# Mutating an antibody Fv against a bacterial thioesterase domain-containing protein

## Starting design

The starting design is an antibody Fv modelled against helices, strands and loops of a bacterial thioesterase domain-containing protein. All structures and effects here are computed, not measured by experiment.

Target: MTLTPKERAARAAQAMWSPDRASQWLGMELAEVDEGAATLRLTVEPHHCNGHGMCHGGITFALADSAFAFACNSRNAATVAQQNNITYVAPAREGDTLTARAQERALNGRSGAYDVQVPTRPVP

Starting Fv: VH: QVQLVQSGAEVKKPGSSVKVSCKASGGDFSNDYFSWVRQAPGQGLEYLGWINAPFGIEKYNEKFKGRVTITADKSTSTAYMELSSLRSEDTAVYYCARSDYGSLINEYFLYYWGQGTMVTVSS VL: DVVMTQSPLSLPVTLGQPASISCRSSQSYDEEDIKATLYWFQQRPGQSPRRLIYKGDKRDSGVPDRFSGSGSGTDFTLKISRVEAEDVGVYYCMQYFQRLPTFGQGTKLEIK

Predicted structure:
Amino acid sequence: MTLTPKERAARAAQAMWSPDRASQWLGMELAEVDEGAATLRLTVEPHHCNGHGMCHGGITFALADSAFAFACNSRNAATVAQQNNITYVAPAREGDTLTARAQERALNGRSGAYDVQVPTRPVP
Amino acid sequence: QVQLVQSGAEVKKPGSSVKVSCKASGGDFSNDYFSWVRQAPGQGLEYLGWINAPFGIEKYNEKFKGRVTITADKSTSTAYMELSSLRSEDTAVYYCARSDYGSLINEYFLYYWGQGTMVTVSS
Amino acid sequence: DVVMTQSPLSLPVTLGQPASISCRSSQSYDEEDIKATLYWFQQRPGQSPRRLIYKGDKRDSGVPDRFSGSGSGTDFTLKISRVEAEDVGVYYCMQYFQRLPTFGQGTKLEIK
């Protein structure tokens, strides 16, 4: 049976997600994957925030890092990232949703370059 | 192919509790997310919450303010929903639902549904 | 919470005629974010809900091509190009971008 690239990405993501206690405990949601791409979301809760009510930068970084890892793993083969670019749009507050979108920009053999963008969707 | 089979209809008194089960068979066993949705007679669908069965991580609709408890038994692939302090407005069909690839919520969310369990609350 | 408002709530349609159901979100997000999490469900009389459309406009396997989804921003539409007897039931939109999923009130489609 030959899997499409999308099906392969979905299976690889499931296998990686199932044991990922840290990402699930932090409240991340794995929204979708494609070959070389992944989208994760996190809604900011009080326990994600610093003493000023802003989402701790470490939480945002963890979300970005997970998005990258799922994108890198999407081909169900060992891939080593040579370059990561992470762009943060704005700080987040309790109730805001962070969306991390990782996307492969270049792949040379087993080495890849990835862009990760983490836009914020505030609660009105 | 995933199949979800729920426990049978229940008739309850106000103030009591009900526990509905949802047993899953088939499909990818690494994905044990279970959602619960209810539907009062002649009304629309209302989401109650979900559980990640392997880790016991839960998320609930605030409307129920701790009256709903969702649990799971990973070894039997069975999820449970318990609703306490029952009121007449809790009379509804209660559905369990699962995703095809459990965690990929943009594409596979709520694809499989149980047959529903009628819970009637009357004095 | 995000409120999904459907119209009409009751939709009598003549067999073979088109039907259109609107769904509006109380929140205005990036088009790609909302559409990516927008679903349509069909519930035939006496049955469990059945998923029809995901990501706003993508049909699930086994859903006839007379069903189509469209929309952007806060406004989404489910269309049935030619209504058949088997299409009788209640149709729900649902979103899951923030917090928990929320359903529209439902639109009851009937053959008149």

Numbering runs sequentially along each chain, without an antibody scheme. In CDR-H3, heavy-chain I105 and N106 pair their backbones with the target strand at L30 and A31, while the preceding residues lie against the target helix around A10, Q14 and W17. CDR-H2 covers target R21 and Q24. The light chain reaches target R41 and R121.

## Step 1: heavy-chain I57→R/L104→I

Heavy-chain I57 rests on target Q24, and heavy-chain L104 sits among target A10, L30, E32 and V33. Where these mutations are made, predicted affinity climbs, and the variant becomes the parent.

I104 keeps the leucine's neighbours. R57 adds a hydrogen bond to the target Q24 backbone, which may outweigh those lost from heavy-chain Y33 and I105, though neither mutation is isolated.

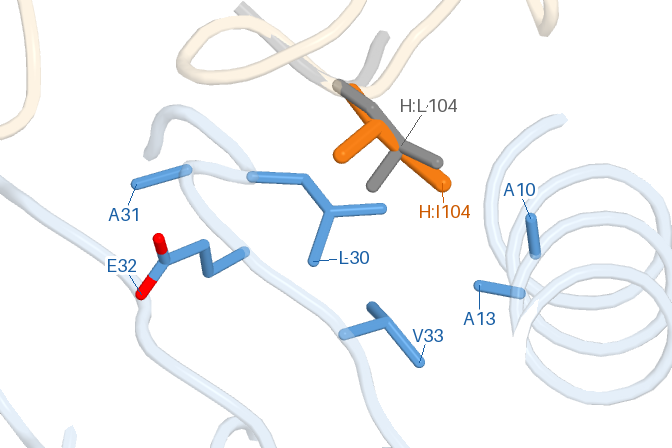
Heavy-chain L104→I near target A10, L30, E32 and V33, with the old side chain gray, the new one orange and target residues blue. Each close-up shows one of several predicted models, with close polar atoms joined by dashes; the description keeps to bonds found in a majority of the models.

## Step 2: heavy-chain N52→L/Y101→G/G102→F

Heavy-chain Y101 lies against target A10, R11 and Q14. Heavy-chain G102 grazes target Q14, as heavy-chain N52 does target W17 and Q24. Under this variant, interaction with the target is predicted to be favoured, and all three mutations are kept.

F102 takes over the helix patch that G101 vacates, and L52 settles against target W17 and Q24. Closer nonpolar packing at either site could explain the gain.

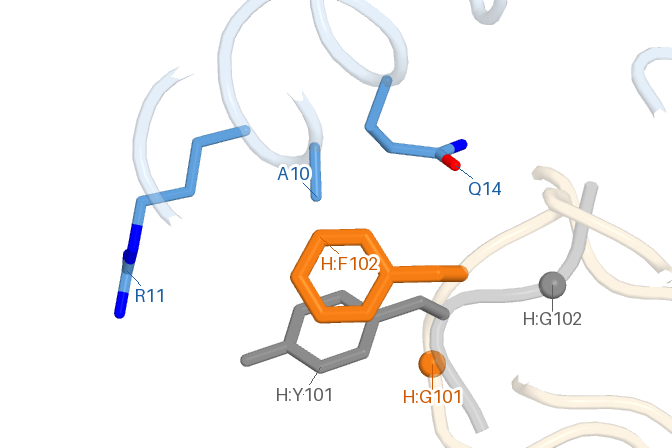
Heavy-chain Y101→G/G102→F beside target A10, R11 and Q14, with the old binder overlaid on the new pose.

## Step 3: heavy-chain R57→I/F102→N

Heavy-chain R57 now touches target W25 and forms a salt bridge with target E45, while heavy-chain F102 covers the helix patch. With this variant, binding is expected to decrease sharply relative to the parent, which stays.

The variant cannot be placed reliably. Losing the charge, the aromatic ring or both is a plausible cause.

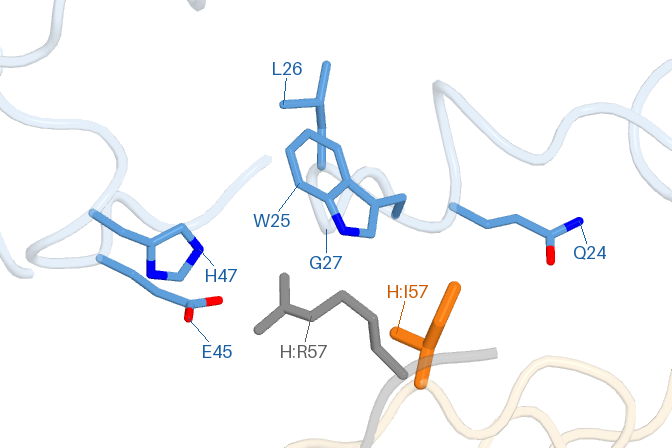
Heavy-chain R57→I near target Q24, W25 and E45, with the variant overlaid on the parent's pose.

## Step 4: heavy-chain A53→P/S99→T/Y111→K

None of these heavy-chain residues touches the target consistently. The affinity prediction is an improvement over the parent, so the mutations carry forward.

The replacements also lack stable contacts. Elsewhere, heavy-chain N31 gains a hydrogen bond to target Q14 and heavy-chain K59 loses one to target T43. Loop shape may matter, but the contacts do not explain the result.

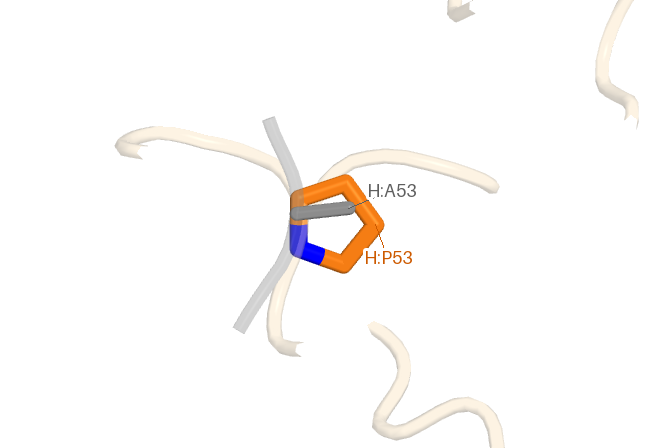
Heavy-chain A53→P, with no target residue near enough to draw.

## Step 5: heavy-chain E107→Q/Y108→T, light-chain D33→S

Salt bridges join heavy-chain E107 to target K6 and light-chain D33 to target R101. Heavy-chain Y108 only brushes target A10. Where these mutations are made, modelled affinity falls steeply, and the parent stands.

No dependable pose emerges. Neutral side chains cannot replace the acids' charge pairing, which probably contributes.

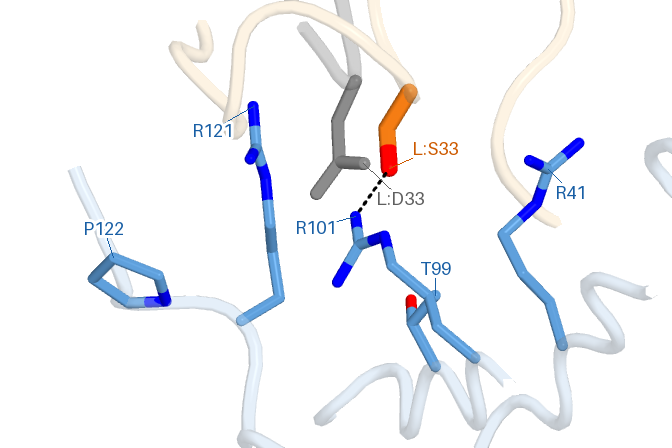
Light-chain D33→S near target R41, R101 and R121.

## Step 6: heavy-chain S103→L, light-chain T37→I

Heavy-chain S103 hydrogen-bonds to target Q14 through both backbone and side chain, and leans on target W17. Light-chain T37 skims target R41. Under this variant, interaction is predicted to be strongly disfavoured, and it is dropped.

L103 keeps the backbone bond and the packing but has no hydroxyl for target Q14, while I37 still hardly reaches target R41. Placing nonpolar groups beside these polar partners may be the cost.

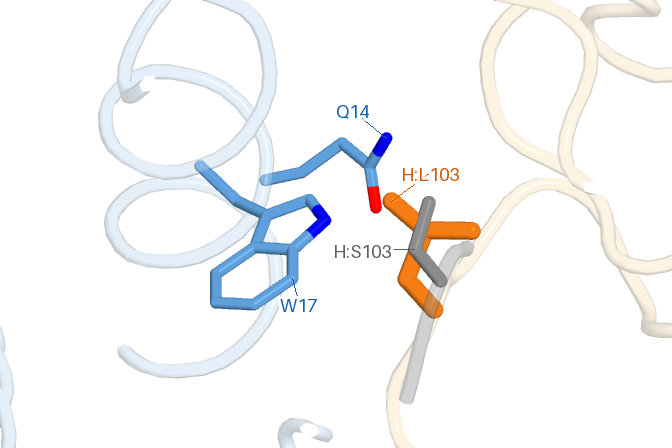
Heavy-chain S103→L beside target Q14 and W17.

## Step 7: heavy-chain L52→Q/G101→Q

Heavy-chain L52 contacts target W17, and heavy-chain G101 just reaches target Q14. Once both become glutamine, binding is expected to decrease relative to the parent, which is retained.

Both glutamines make only glancing contact. Looser packing against the target tryptophan is one possible reason, and the loss of glycine's backbone freedom is another.

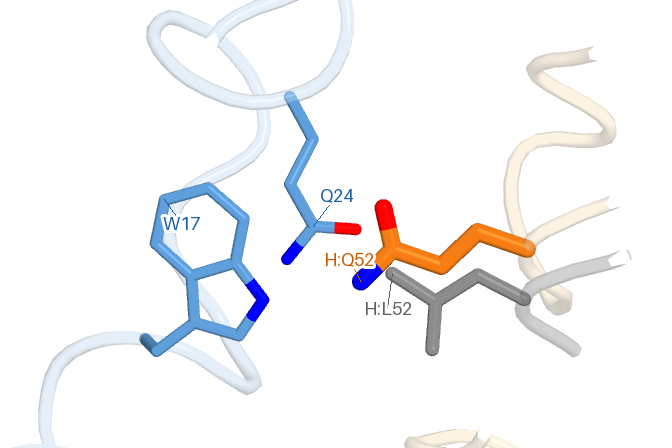
Heavy-chain L52→Q beside target W17 and Q24.

## Step 8: heavy-chain F102→D/I104→L, light-chain Y29→L

Heavy-chain F102 covers the helix patch, heavy-chain I104 meets target A10 and L30, and light-chain Y29 has no lasting contact. The affinity prediction is a large decline from the parent, so nothing is kept.

The pose is uncertain. Leucine already fitted position 104 in the starting design, so suspicion falls more on exchanging the ring for a small acid.

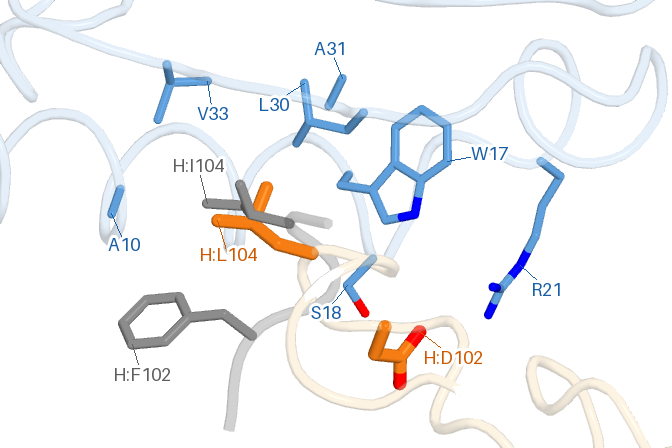
Heavy-chain F102→D/I104→L with target A10, W17, R21 and L30.

## Step 9: heavy-chain F102→N/E107→Q, light-chain D30→L

Heavy-chain F102 sits on the helix, heavy-chain E107 pairs with target K6, and light-chain D30 makes no stable contact. Where these mutations are made, computed affinity drops sharply, and the parent remains.

The pose shifts. N102 merely grazes target Q14, and Q107 turns to the target A31 backbone. The ring and the salt bridge may together hold CDR-H3 in position.

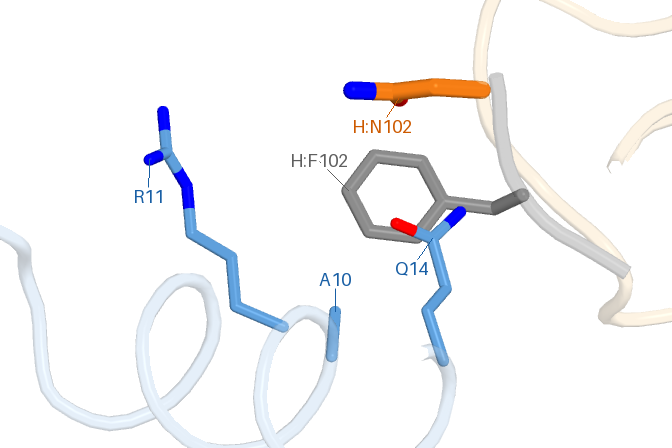
Heavy-chain F102→N beside target A10, R11 and Q14.

## Step 10: heavy-chain F102→W, light-chain Y96→V

Heavy-chain F102 touches target A10, R11 and Q14, and light-chain Y96 hydrogen-bonds to target E29. Under this variant, interaction is expected to be heavily disfavoured, and it is set aside.

No trustworthy placement is found. Tryptophan may be too bulky, but valine also removes the tyrosine's ring and hydroxyl, so either mutation could be responsible.

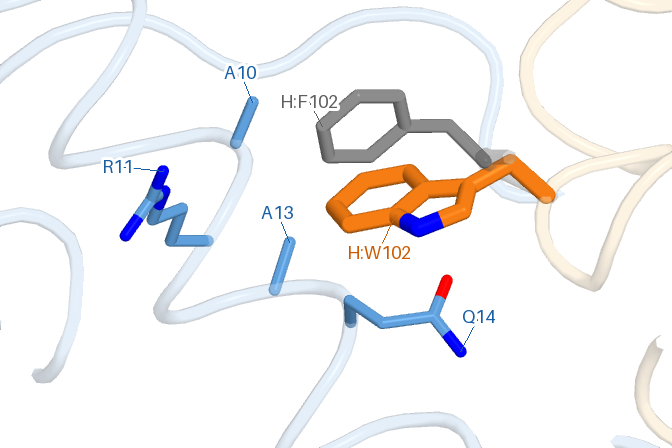
Heavy-chain F102→W beside target A10, R11, A13 and Q14.

## Step 11: heavy-chain F55→V/K59→S, light-chain Y29→H

Heavy-chain F55 spans target P19, R21 and Q24, and heavy-chain K59 forms a salt bridge with target E29. Light-chain Y29 has no regular partner. With this variant, binding is expected to fall far below that of the parent, which stays.

V55 no longer reaches target P19, S59 loses the salt bridge, and H29 only brushes target R121. The shorter heavy-chain side chains probably weaken CDR-H2's hold.

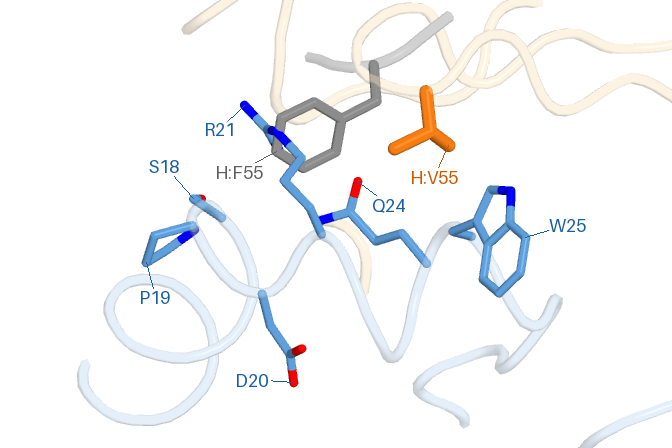
Heavy-chain F55→V near target P19, R21 and Q24.

## Step 12: heavy-chain S103→D/N106→F, light-chain D30→A

Heavy-chain S103 engages target Q14 and W17. Heavy-chain N106 pairs with the target A31 backbone and hydrogen-bonds to target E32 and R41. Light-chain D30 remains unengaged. The affinity prediction is a steep decline from the parent, and the variant is discarded.

Its contacts cannot be assigned confidently. Added charge at 103 or a bulky ring at 106 could disrupt CDR-H3's hydrogen bonding.

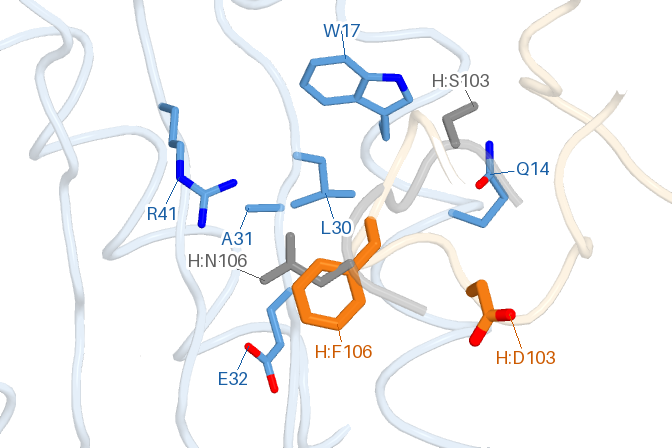
Heavy-chain S103→D/N106→F near target Q14, W17, A31, E32 and R41, with the variant overlaid on the parent's pose.

## Step 13: heavy-chain E58→T, light-chain T37→D

Heavy-chain E58 makes no persistent contact, and light-chain T37 skims target R41. Where these mutations are made, predicted affinity climbs, giving a new parent.

T58 stays unengaged, while D37 forms salt bridges with target R41 and R121. Light-chain E31 also closes onto target P119 and R121. An acid between the target arginines is the likeliest explanation, although T58 may contribute indirectly.

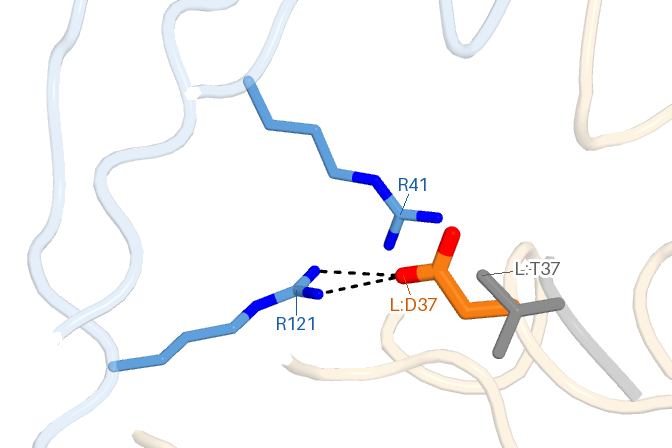
Light-chain T37→D beside target R41 and R121.

## Step 14: light-chain Y29→S/E31→D/D37→Q

Light-chain Y29 now rests on target R121 and P122. Light-chain E31 touches target P119 and pairs with target R121, and light-chain D37 bridges target R41 and R121. With this variant, binding is expected to decrease relative to the parent, which is kept.

S29 loses contact, and Q37 offers only a hydrogen bond to target R41. D31 forms salt bridges with target R101 and R121, apparently too little to offset the lost packing and charge.

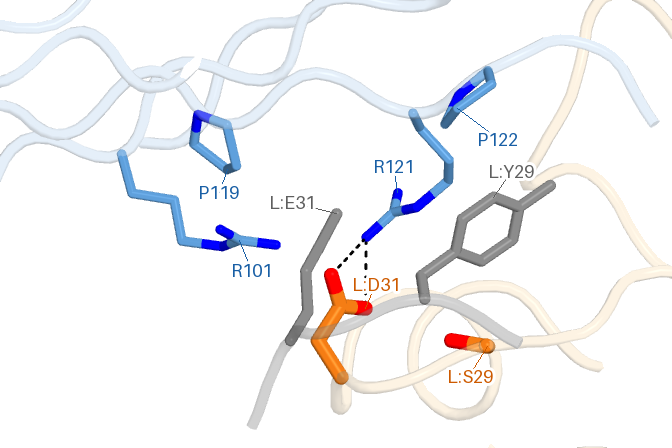
Light-chain Y29→S/E31→D near target R101, P119, R121 and P122.

## Step 15: light-chain Y96→F/R99→G

Light-chain Y96 hydrogen-bonds to target E29 and lies against target R41, and light-chain R99 rests on target T43. Under this variant, interaction is predicted to be strongly disfavoured, and the parent stands.

F96 retains the contacts with target R41 but loses the bond to target E29, while G99 scarcely reaches the target. Light-chain E31 also loses target R121. The missing hydroxyl, a more flexible CDR-L3 or both may be responsible.

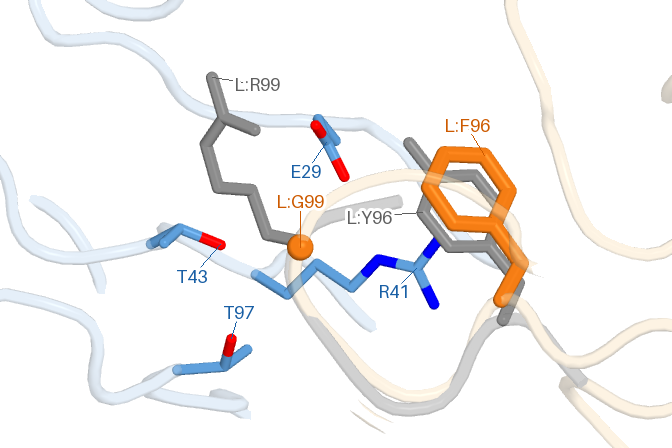
Light-chain Y96→F/R99→G near target E29, R41, T43 and T97.

## Final design

The best design comes from step 13 and is predicted to bind far better than the start, with a confidently modelled interface. It carries heavy-chain N52→L/A53→P/I57→R/E58→T/S99→T/Y101→G/G102→F/L104→I/Y111→K and light-chain T37→D.

Final Fv: VH: QVQLVQSGAEVKKPGSSVKVSCKASGGDFSNDYFSWVRQAPGQGLEYLGWILPPFGRTKYNEKFKGRVTITADKSTSTAYMELSSLRSEDTAVYYCARTDGFSIINEYFLKYWGQGTMVTVSS VL: DVVMTQSPLSLPVTLGQPASISCRSSQSYDEEDIKADLYWFQQRPGQSPRRLIYKGDKRDSGVPDRFSGSGSGTDFTLKISRVEAEDVGVYYCMQYFQRLPTFGQGTKLEIK

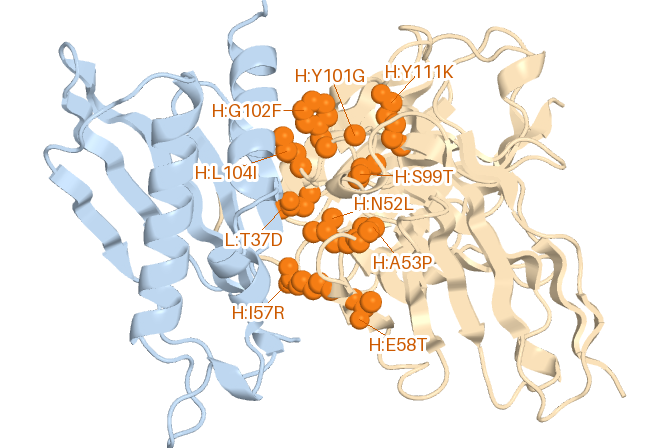
The whole final complex, with the target pale blue, the binder pale orange and side chains that differ from the start as orange spheres.

## What this target wants

Mutations always come in groups here, so preferences at single positions are inferences. In CDR-H3, the predictions favour heavy-chain F102 against the target helix, a small hydroxyl at 103 for target Q14, and an aliphatic side chain at 104 between target A10 and L30. They also favour keeping heavy-chain I105 and N106 paired with the target strand, and an acid at heavy-chain 107 for target K6.

Around that core, they favour complementary charge and aromatic packing. Target E29 takes basic heavy-chain R57 and K59, plus the hydroxyl of light-chain Y96. The target's R41 and R121 patch takes acidic light-chain D37 and E31. Heavy-chain F55 covers target R21 and Q24, light-chain Y29 covers target R121 and P122, and the long light-chain R99 reaches target T43.

The predictions argue against making heavy-chain 102 small and polar, neutralising paired charges, shortening packed side chains, or swapping hydrogen-bonding groups for nonpolar ones.